The site on this glutathione transferase from Acanthoscelides obtectus posed a problem of mixed chemistry. Oily side chains lay beside tyrosines and charged groups, so a binder had to cover nonpolar surface without stranding polar atoms away from water.

Target sequence: MAPSYKVTYFDLNALGEPIRVLLSYGSLEFEDVRIKYKDWPDLKPKMPYGQLPILECDGKVAHQHIAICRYLAKKVKLTGKDDWEDLTIDATVETVNDLRIKVAQFYYEHDGTLRKKLQETLMNETIPYYIGKLEAQAKENGGYLALPKVNR

Starting minibinder, 63 residues: MITFRELLREVIKGPETDEEERELQEKARRFVEENPEGSGEILAELFVLLFEEARVVREMREQ

Predicted complex (target, then binder):
Amino acid sequence: MAPSYKVTYFDLNALGEPIRVLLSYGSLEFEDVRIKYKDWPDLKPKMPYGQLPILECDGKVAHQHIAICRYLAKKVKLTGKDDWEDLTIDATVETVNDLRIKVAQFYYEHDGTLRKKLQETLMNETIPYYIGKLEAQAKENGGYLALPKVNR
Amino acid sequence: MITFRELLREVIKGPETDEEERELQEKARRFVEENPEGSGEILAELFVLLFEEARVVREMREQ
């Protein structure tokens, strides 16, 4: 029997969408389980580290969206041409995730004064820094950012 | 005619409704199209990241 996958995430794109896209690109059969946030408190303790997304296959459970995407990219042959290009792709993905975490810190901050300071830091320092570095990286690679892409 | 800084401020502030989100997404799409220099793909990915994080937090608040 061919492997069937199950992806569990919230009913939105975010960290689940790259996984869904990779599975679809590779024509891999999967169940797309989307949970509601109201149901999450009861489900969270049952997750490997209390986080989504997860990927299930043949009774095995994986977590960490980046690791899942790396696994699937290999399976559907969307990796780099050699080990060094694969490393560069991984580093770029981790760098973008670092930015996502900084953005999340702003959104989760409840103290109005600190939240406003975080917003100004994002606007004036963090985002310009990461965009500038990513643009320089893309230009060095001939206009190509080292990320898995479905429609390349 | 929105500037990058003005658009970024709106998106970081975060839409409070699905309608606001759709309106901001359209603004971001148009901005990327009007600024197709070598940064367009990166800007599109930035806006996707921002919208997704804002949406997660908005969904959590409604819990």
């Amino acid at each position: 029997m061919a492997p069937s996958y199950k992806v569990t995430y919230f009913d939105l794109n975010a960290l689940g969408e790259p996984i869904r896209v990779l599975l679809s690109y590779g024509s891999l059969e999967f169940e797309d389980v989307r949970i509601k946030y109201k149901d999450w408190p009861d489900l969270k303790p049952k997750m490997p580290y209390g986080q989504l997304p997860i990927l299930e296959c043949d009774g095995k459970v994986a977590h960490q969206h980046i690791a899942i995407c790396r696994y699937l990219a290999k399976k559907v042959k969307l990796t780099g041409k050699d080990d060094w290009e694969d490393l560069t792709i991984d580093a770029t993905v981790e760098t973008v995730n670092d930015l996502r975490i900084k953005v999340a810190q702003f959104y989760y901050e409840h103290d109005g004064t600190l939240r406003k300071k975080l917003q100004e830091t994002l606007m004036n320092e963090t985002i310009p820094y990461y965009i500038g570095k990513l643009e320089a990286q893309a230009k060095e690679n001939g206009g190509y950012l080292a990320l898995p892409k479905v429609n390349r | 005619m929105i500037t990058f800084r003005e658009l970024l401020r709106e998106v970081i502030k975060g839409p409070e409704t699905d309608e606001e989100e759709r309106e901001l997404q359209e603004k971001a799409r148009r901005f990327v199209e009007e600024n197709p220099e070598g940064s367009g793909e990166i800007l599109a990915e930035l806006f996707v990241l921002l919208f997704e994080e804002a949406r997660v937090v908005r969904e959590m608040r409604e819990q």

The binder met the target mainly through its first and third helices. All structures and binding outcomes here came from computation, and none was measured. Each candidate made its swaps in the best design so far and was compared with it.

## Candidate 1

With p.Glu53Lys and p.Arg61Met, predicted affinity fell steeply, and no reliable pose emerged. In the binder's third helix, Glu53 had formed a salt bridge with target Arg100 while lying against Val103 and Tyr107. Lysine would replace that attraction with repulsion, which probably outweighed any relief from removing the binder's positive Arg61 near target Arg115.

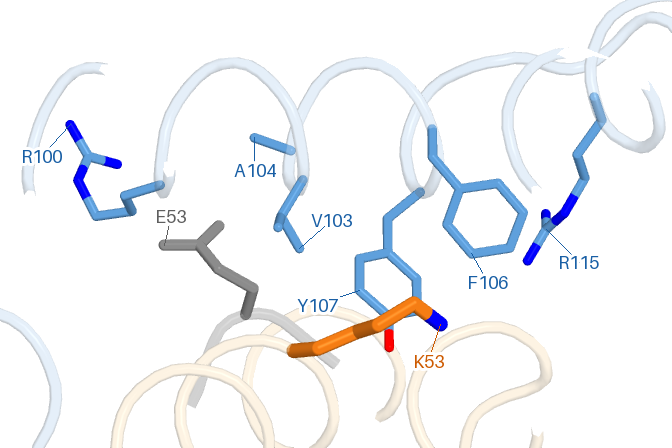
The p.Glu53Lys swap, laid onto the earlier pose near target Arg100 and Tyr107, with the old side chain gray, the new one orange and target residues blue. In every panel, a dashed line is a polar contact in that particular model; a bond that most other predictions lack is treated as absent in the text.

## Candidate 2

The calculation strongly disfavored p.Leu50Phe with p.Glu52Leu, and the binder's placement became uncertain. Binder Leu50 had touched target Val103, and binder Glu52 had touched target Ala14. A rigid ring may have crowded the first spot, or the lost charge may have mattered at the second.

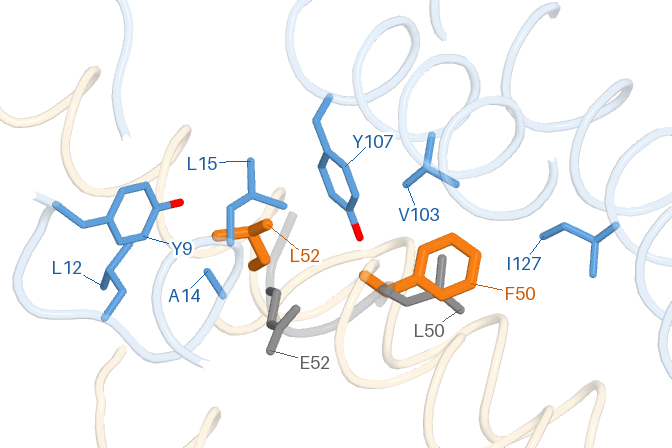
The p.Leu50Phe and p.Glu52Leu swaps, with target Ala14, Val103 and Ile127.

## Candidate 3

Predicted affinity was about unchanged by p.Val11Ile and p.Glu41Lys, which were not kept. Binder position 11 still hydrogen-bonded to target Tyr107 through the backbone, which isoleucine shares with valine. Binder position 41 traded a salt bridge with target Lys149 for contact with Tyr144, suggesting that this ion pair was dispensable.

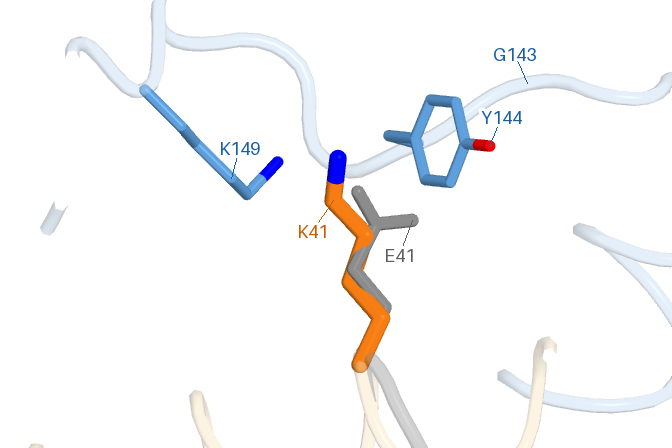
The p.Glu41Lys swap, with target Tyr144 and Lys149.

## Candidate 4

The candidate carrying p.Glu53Val and p.Glu59Trp was predicted to bind far worse. It had no dependable pose, but valine could not have retained the salt bridge to target Arg100. Tryptophan also added considerable bulk where binder Glu59 had rested on target Tyr37, so either swap could have contributed.

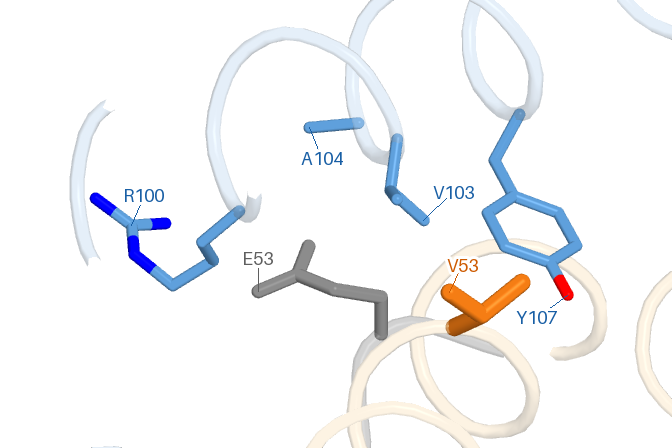
The p.Glu53Val swap, laid onto the earlier pose beside target Arg100, Val103 and Tyr107.

## Candidate 5

Introducing p.Ile12Phe and p.Val56Gln left the modelled interface about as good as before. Binder Phe12, in the first helix, kept the contacts with target Phe106, Gln119 and Met123 and reached Leu122, but lost the backbone hydrogen bond to Tyr107. Binder Gln56 stayed against target Leu12 and added hydrogen bonds to Tyr37 and Tyr108. These gains may have been offset by the cost of pulling an amide out of water. The starting design remained the best design so far.

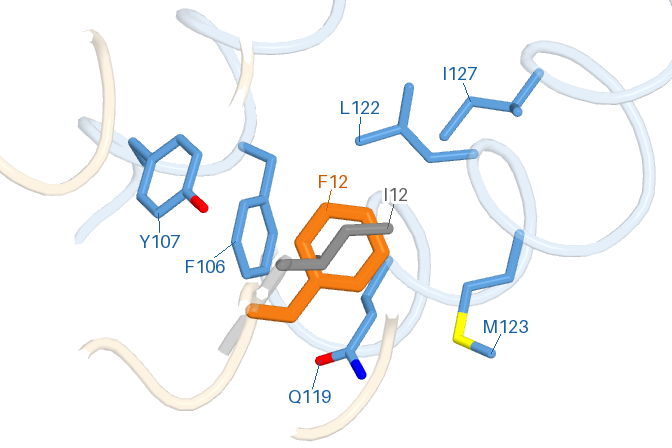
The p.Ile12Phe swap, with target Phe106, Leu122 and Met123.

## Candidate 6

Predicted affinity fell with p.Ile42Leu and p.Glu52Gln, and the model could not place the binder with confidence. Binder Ile42 had fitted against target Ile131, Leu134 and Glu135. Both swaps preserved size, so the altered branching at binder position 42 or the missing charge at 52 were plausible causes.

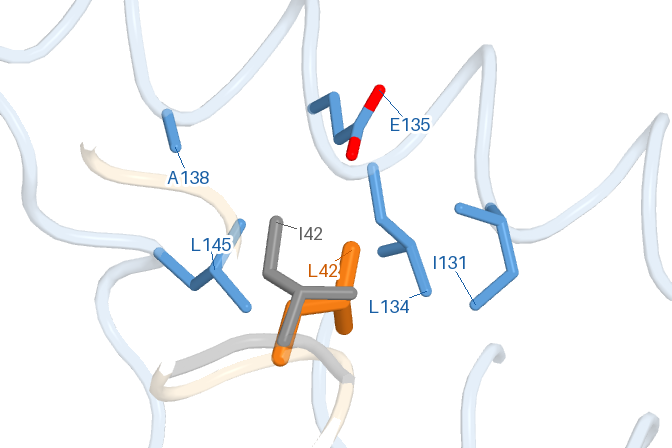
The p.Ile42Leu swap, with target Ile131, Leu134 and Glu135.

## Candidate 7

On adding p.Leu49Asp and p.Glu59His, the modelled interface deteriorated severely, leaving no trustworthy pose. Binder Leu49 had covered target Leu99, Arg100 and Val103. Despite the nearby arginine, a short, charged aspartate probably suited this largely oily patch poorly. The effect of histidine near target Tyr37 could not be separated out.

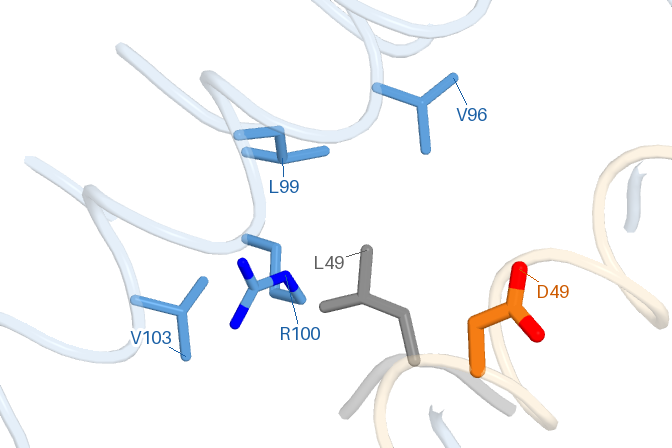
The p.Leu49Asp swap, with target Leu99, Arg100 and Val103.

## Candidate 8

The pair p.Val11Arg and p.Glu53Gln was heavily disfavored by the calculation and gave no settled pose. Arginine put a long, charged group where the binder's backbone had bonded to target Tyr107. Glutamine kept glutamate's shape but could form no salt bridge with target Arg100. Every replacement of binder Glu53 had now accompanied a large predicted loss, pointing to its charge, although none was tried alone.

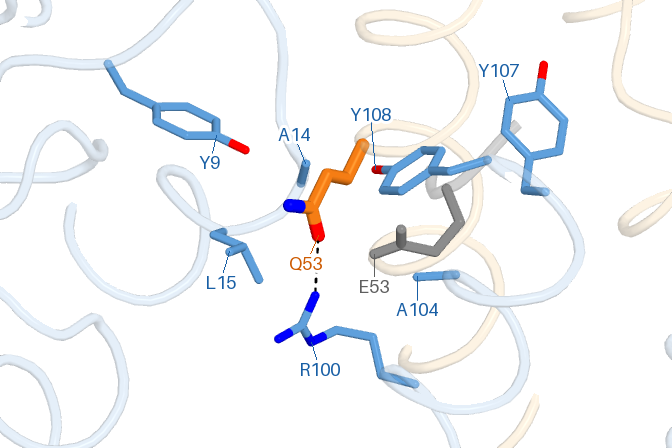
The p.Glu53Gln swap, with target Arg100, Ala104 and Tyr107.

## Candidate 9

With p.Glu52Trp and p.Gln63Phe, the binder was predicted to bind worse, and its position was unresolved. Tryptophan replaced an acid beside target Ala14 with a large ring system. Phenylalanine replaced the binder's terminal glutamine, which had touched target Tyr37 and Lys38 and hydrogen-bonded to the latter's backbone. Losing either polar group may have been costly.

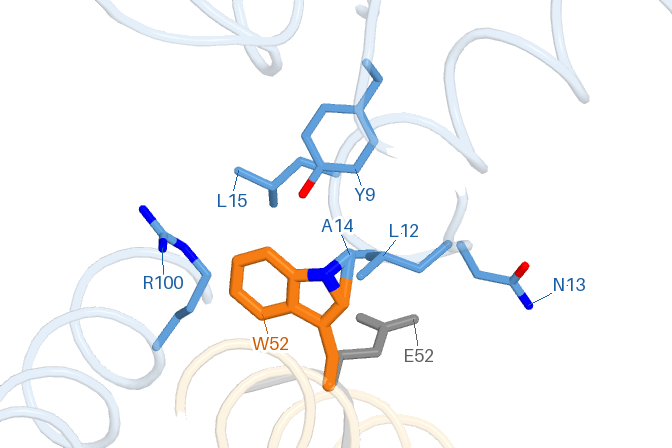
The p.Glu52Trp swap, with target Leu12, Ala14 and Arg100.

## Candidate 10

Predicted affinity rose with p.Ile12Phe and p.Leu46Val. Binder Phe12 again gave up the backbone bond to target Tyr107 and reached Leu122, this time touching Ile127 too. The shorter binder Val46 kept target Ile131 but released Ile127. Meanwhile, binder Phe4 gained both isoleucines and binder Leu50 gained Ile127, so the smaller side chain may have let its neighbors settle closer. Phe12 had brought no net gain alongside Gln56, and neither swap could claim sole credit. This became the best design so far.

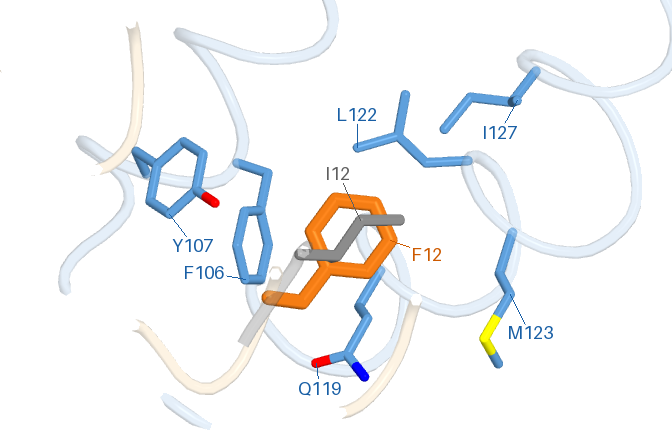
The p.Ile12Phe swap, with target Phe106, Leu122, Met123 and Ile127.

## Candidate 11

The calculation favored p.Leu50Met with p.Met60Glu, and both were carried forward. Binder Met50 kept target Val103 and Ile127, its flexible chain perhaps fitting where phenylalanine's ring might not. Binder Glu60 stayed against target Tyr37 and Tyr108 and added a hydrogen bond to Tyr108, a natural partner for a carboxylate. Elsewhere, binder Glu53 gained target Ala104, while binder Phe12 lost target Ile127.

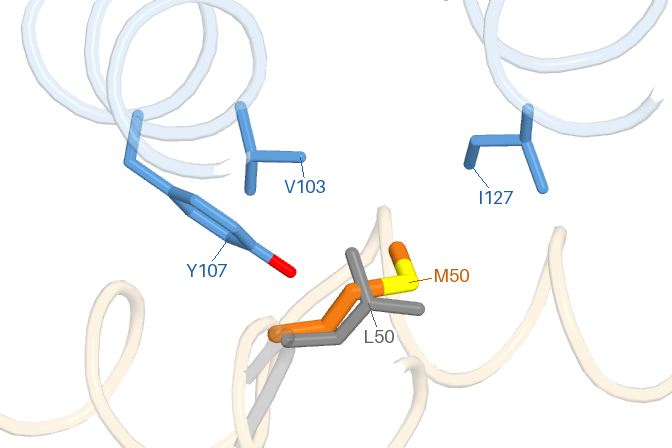
The p.Leu50Met swap, with target Val103, Tyr107 and Ile127.

## Candidate 12

After p.Phe12Gln and p.Ile42Thr, predicted affinity dropped sharply, and no credible pose remained. Binder Phe12 had lain among target Phe106, Leu122 and Met123, and binder Ile42 against target Ile131 and Leu134. Smaller, polar replacements probably covered both hydrophobic patches less well.

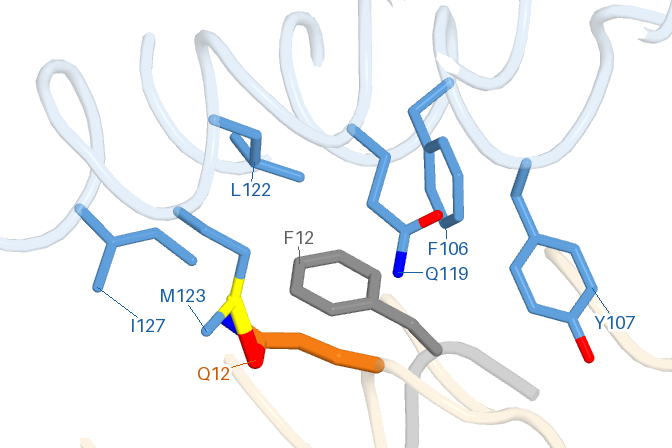
The p.Phe12Gln swap, with target Phe106, Leu122 and Met123.

## Candidate 13

Combining p.Glu52Leu with p.Glu60Leu gave a design predicted to bind much worse, with no firm placement. Leucine at binder position 60 could not hydrogen-bond to target Tyr108. However, the original methionine had been tolerated there, and every swap of binder Glu52 had accompanied a predicted loss, so position 52 was also a likely contributor.

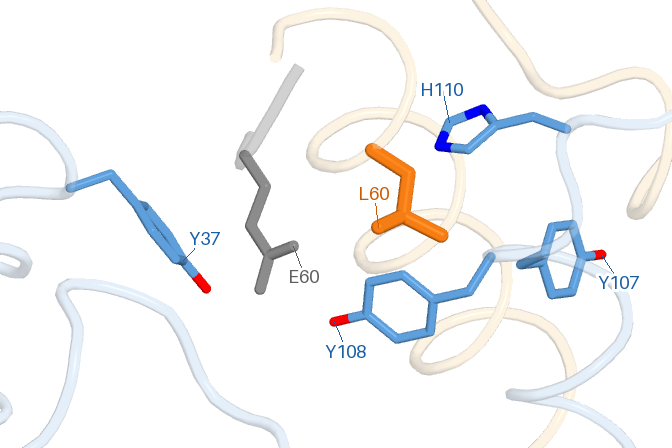
The p.Glu60Leu swap, laid onto the earlier pose near target Tyr37 and Tyr108.

## Candidate 14

With p.Val56Met and p.Val57Ala, the modelled interface improved, giving a new best design so far. The longer binder Met56 extended from target Leu12 to Ala14, while the smaller binder Ala57 still met target Tyr107 and Tyr108. Binder Glu52 gained a salt bridge with target Arg100. Some contacts disappeared, including binder Glu60's hydrogen bond to target Tyr108. Redistributing bulk may have seated the helix better, and both incoming residues are more comfortable in helices than valine.

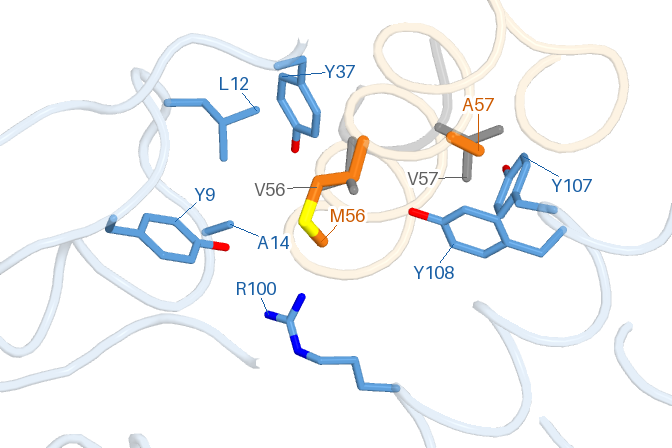
The p.Val56Met and p.Val57Ala swaps, with target Leu12, Ala14, Tyr107 and Tyr108.

## Candidate 15

The calculation disfavored p.Glu26Ala with p.Glu59Leu. Position 26, in the binder's second helix, had no lasting target contact before or after, and binder Leu59 still touched target Tyr37. The losses lay elsewhere: binder Ser39's hydrogen bond to target Glu135 and binder Glu52's salt bridge with target Arg100. The local contacts did not explain why.

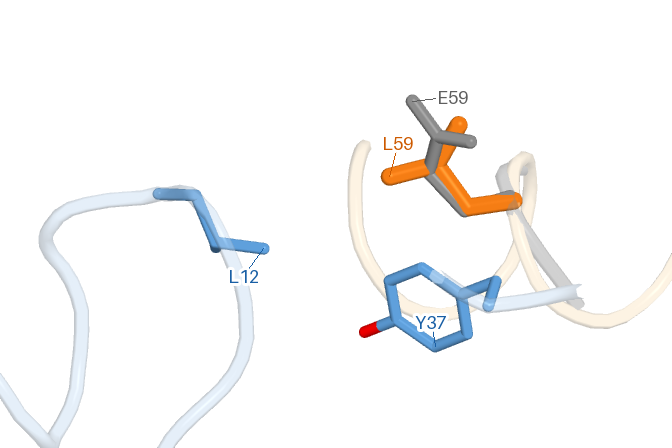
The p.Glu59Leu swap, with target Leu12 and Tyr37.

## Candidate 16

With p.Ile42Tyr and p.Glu60Tyr, the modelled interface deteriorated greatly. Binder Tyr42 kept target Glu135 but left Ile131 and Leu134 for Ala138 and Leu145, and binder Tyr60 kept target Tyr108 but lost Tyr37. Binder Met50 also lost target Val103, and the bridge from binder Glu52 to target Arg100 opened. The rings may have displaced the helix.

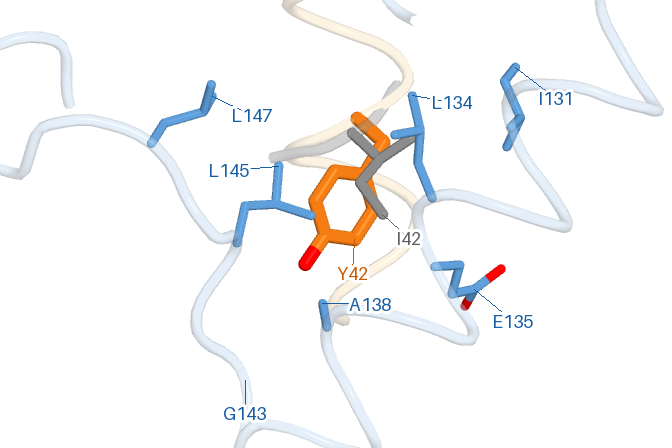
The p.Ile42Tyr swap, with target Ile131, Leu134, Ala138 and Leu145.

## Candidate 17

Predicted affinity held roughly level with p.Gly38Ile and p.Val48Arg, and neither was retained. Neither binder position had been in steady contact with the target. Binder Ile38, in a loop, now touched target Gly143, while binder Arg48 found no partner. Binder Glu41 gained a salt bridge with target Arg152, but such peripheral additions apparently counted for little.

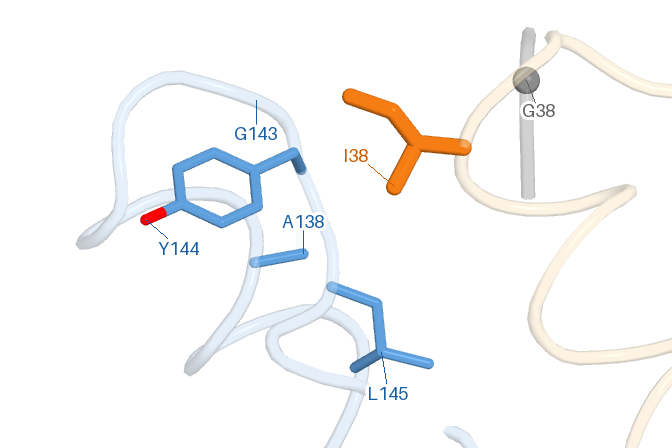
The p.Gly38Ile swap, with target Gly143 and Tyr144.

## Candidate 18

The design with p.Val11Ala and p.Glu59Leu was predicted to bind worse. Binder Ala11 preserved the backbone bond to target Tyr107, and binder Leu59 stayed on target Tyr37. However, binder Met56 lost target Ala14, and binder Glu52 again lost its bridge to target Arg100. That bridge broke in both Leu59 candidates, hinting at an indirect role for the glutamate at binder position 59.

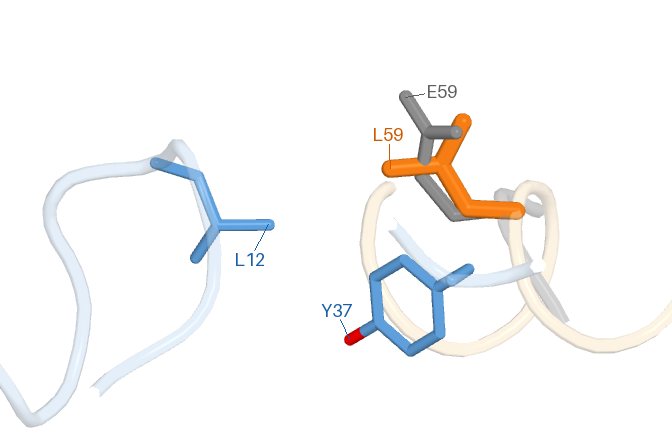
The p.Glu59Leu swap, shown beside target Leu12 and Tyr37.

## The resulting design

Candidate 14 was the best overall. It carried p.Ile12Phe, p.Leu46Val, p.Leu50Met, p.Val56Met, p.Val57Ala and p.Met60Glu, had a confidently modelled interface, and was predicted to bind far better than the starting design.

Final sequence: MITFRELLREVFKGPETDEEERELQEKARRFVEENPEGSGEILAEVFVLMFEEARMAREEREQ

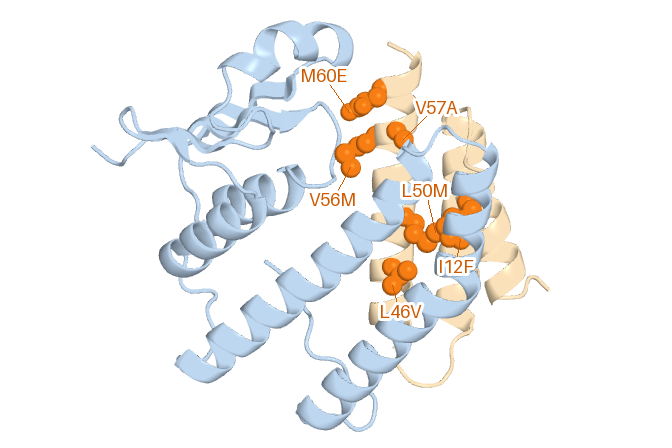
The whole final complex, with the target pale blue, the binder pale orange and side chains that differ from the start as orange spheres.

## What this target wants

The predictions favored hydrophobic side chains of well-matched size along the target's helices, although paired swaps left each individual preference an inference. Binder Phe12 covered target Phe106, Leu122 and Met123. Binder Phe4, Ile42 and Val46 gathered around target Ile131, and binder Leu49 and Met50 covered target Val103. Farther along, the calculation favored a long, flexible binder Met56 against target Leu12 and Ala14, paired with a small binder Ala57 against target Tyr107 and Tyr108.

The predictions also favored glutamates at binder positions 52 and 53, facing target Arg100, and at 59 and 60, beside the target's tyrosines. Valine or isoleucine at binder position 11 was compatible with the backbone bond to target Tyr107.

The changes to avoid, by these predictions, were removing those glutamates, putting polar groups at binder positions 12, 42 or 49, and placing aromatic rings at 42, 50 or 60. Even leucine in place of binder Ile42 was suspect, and extra contacts at the rim brought no clear predicted benefit.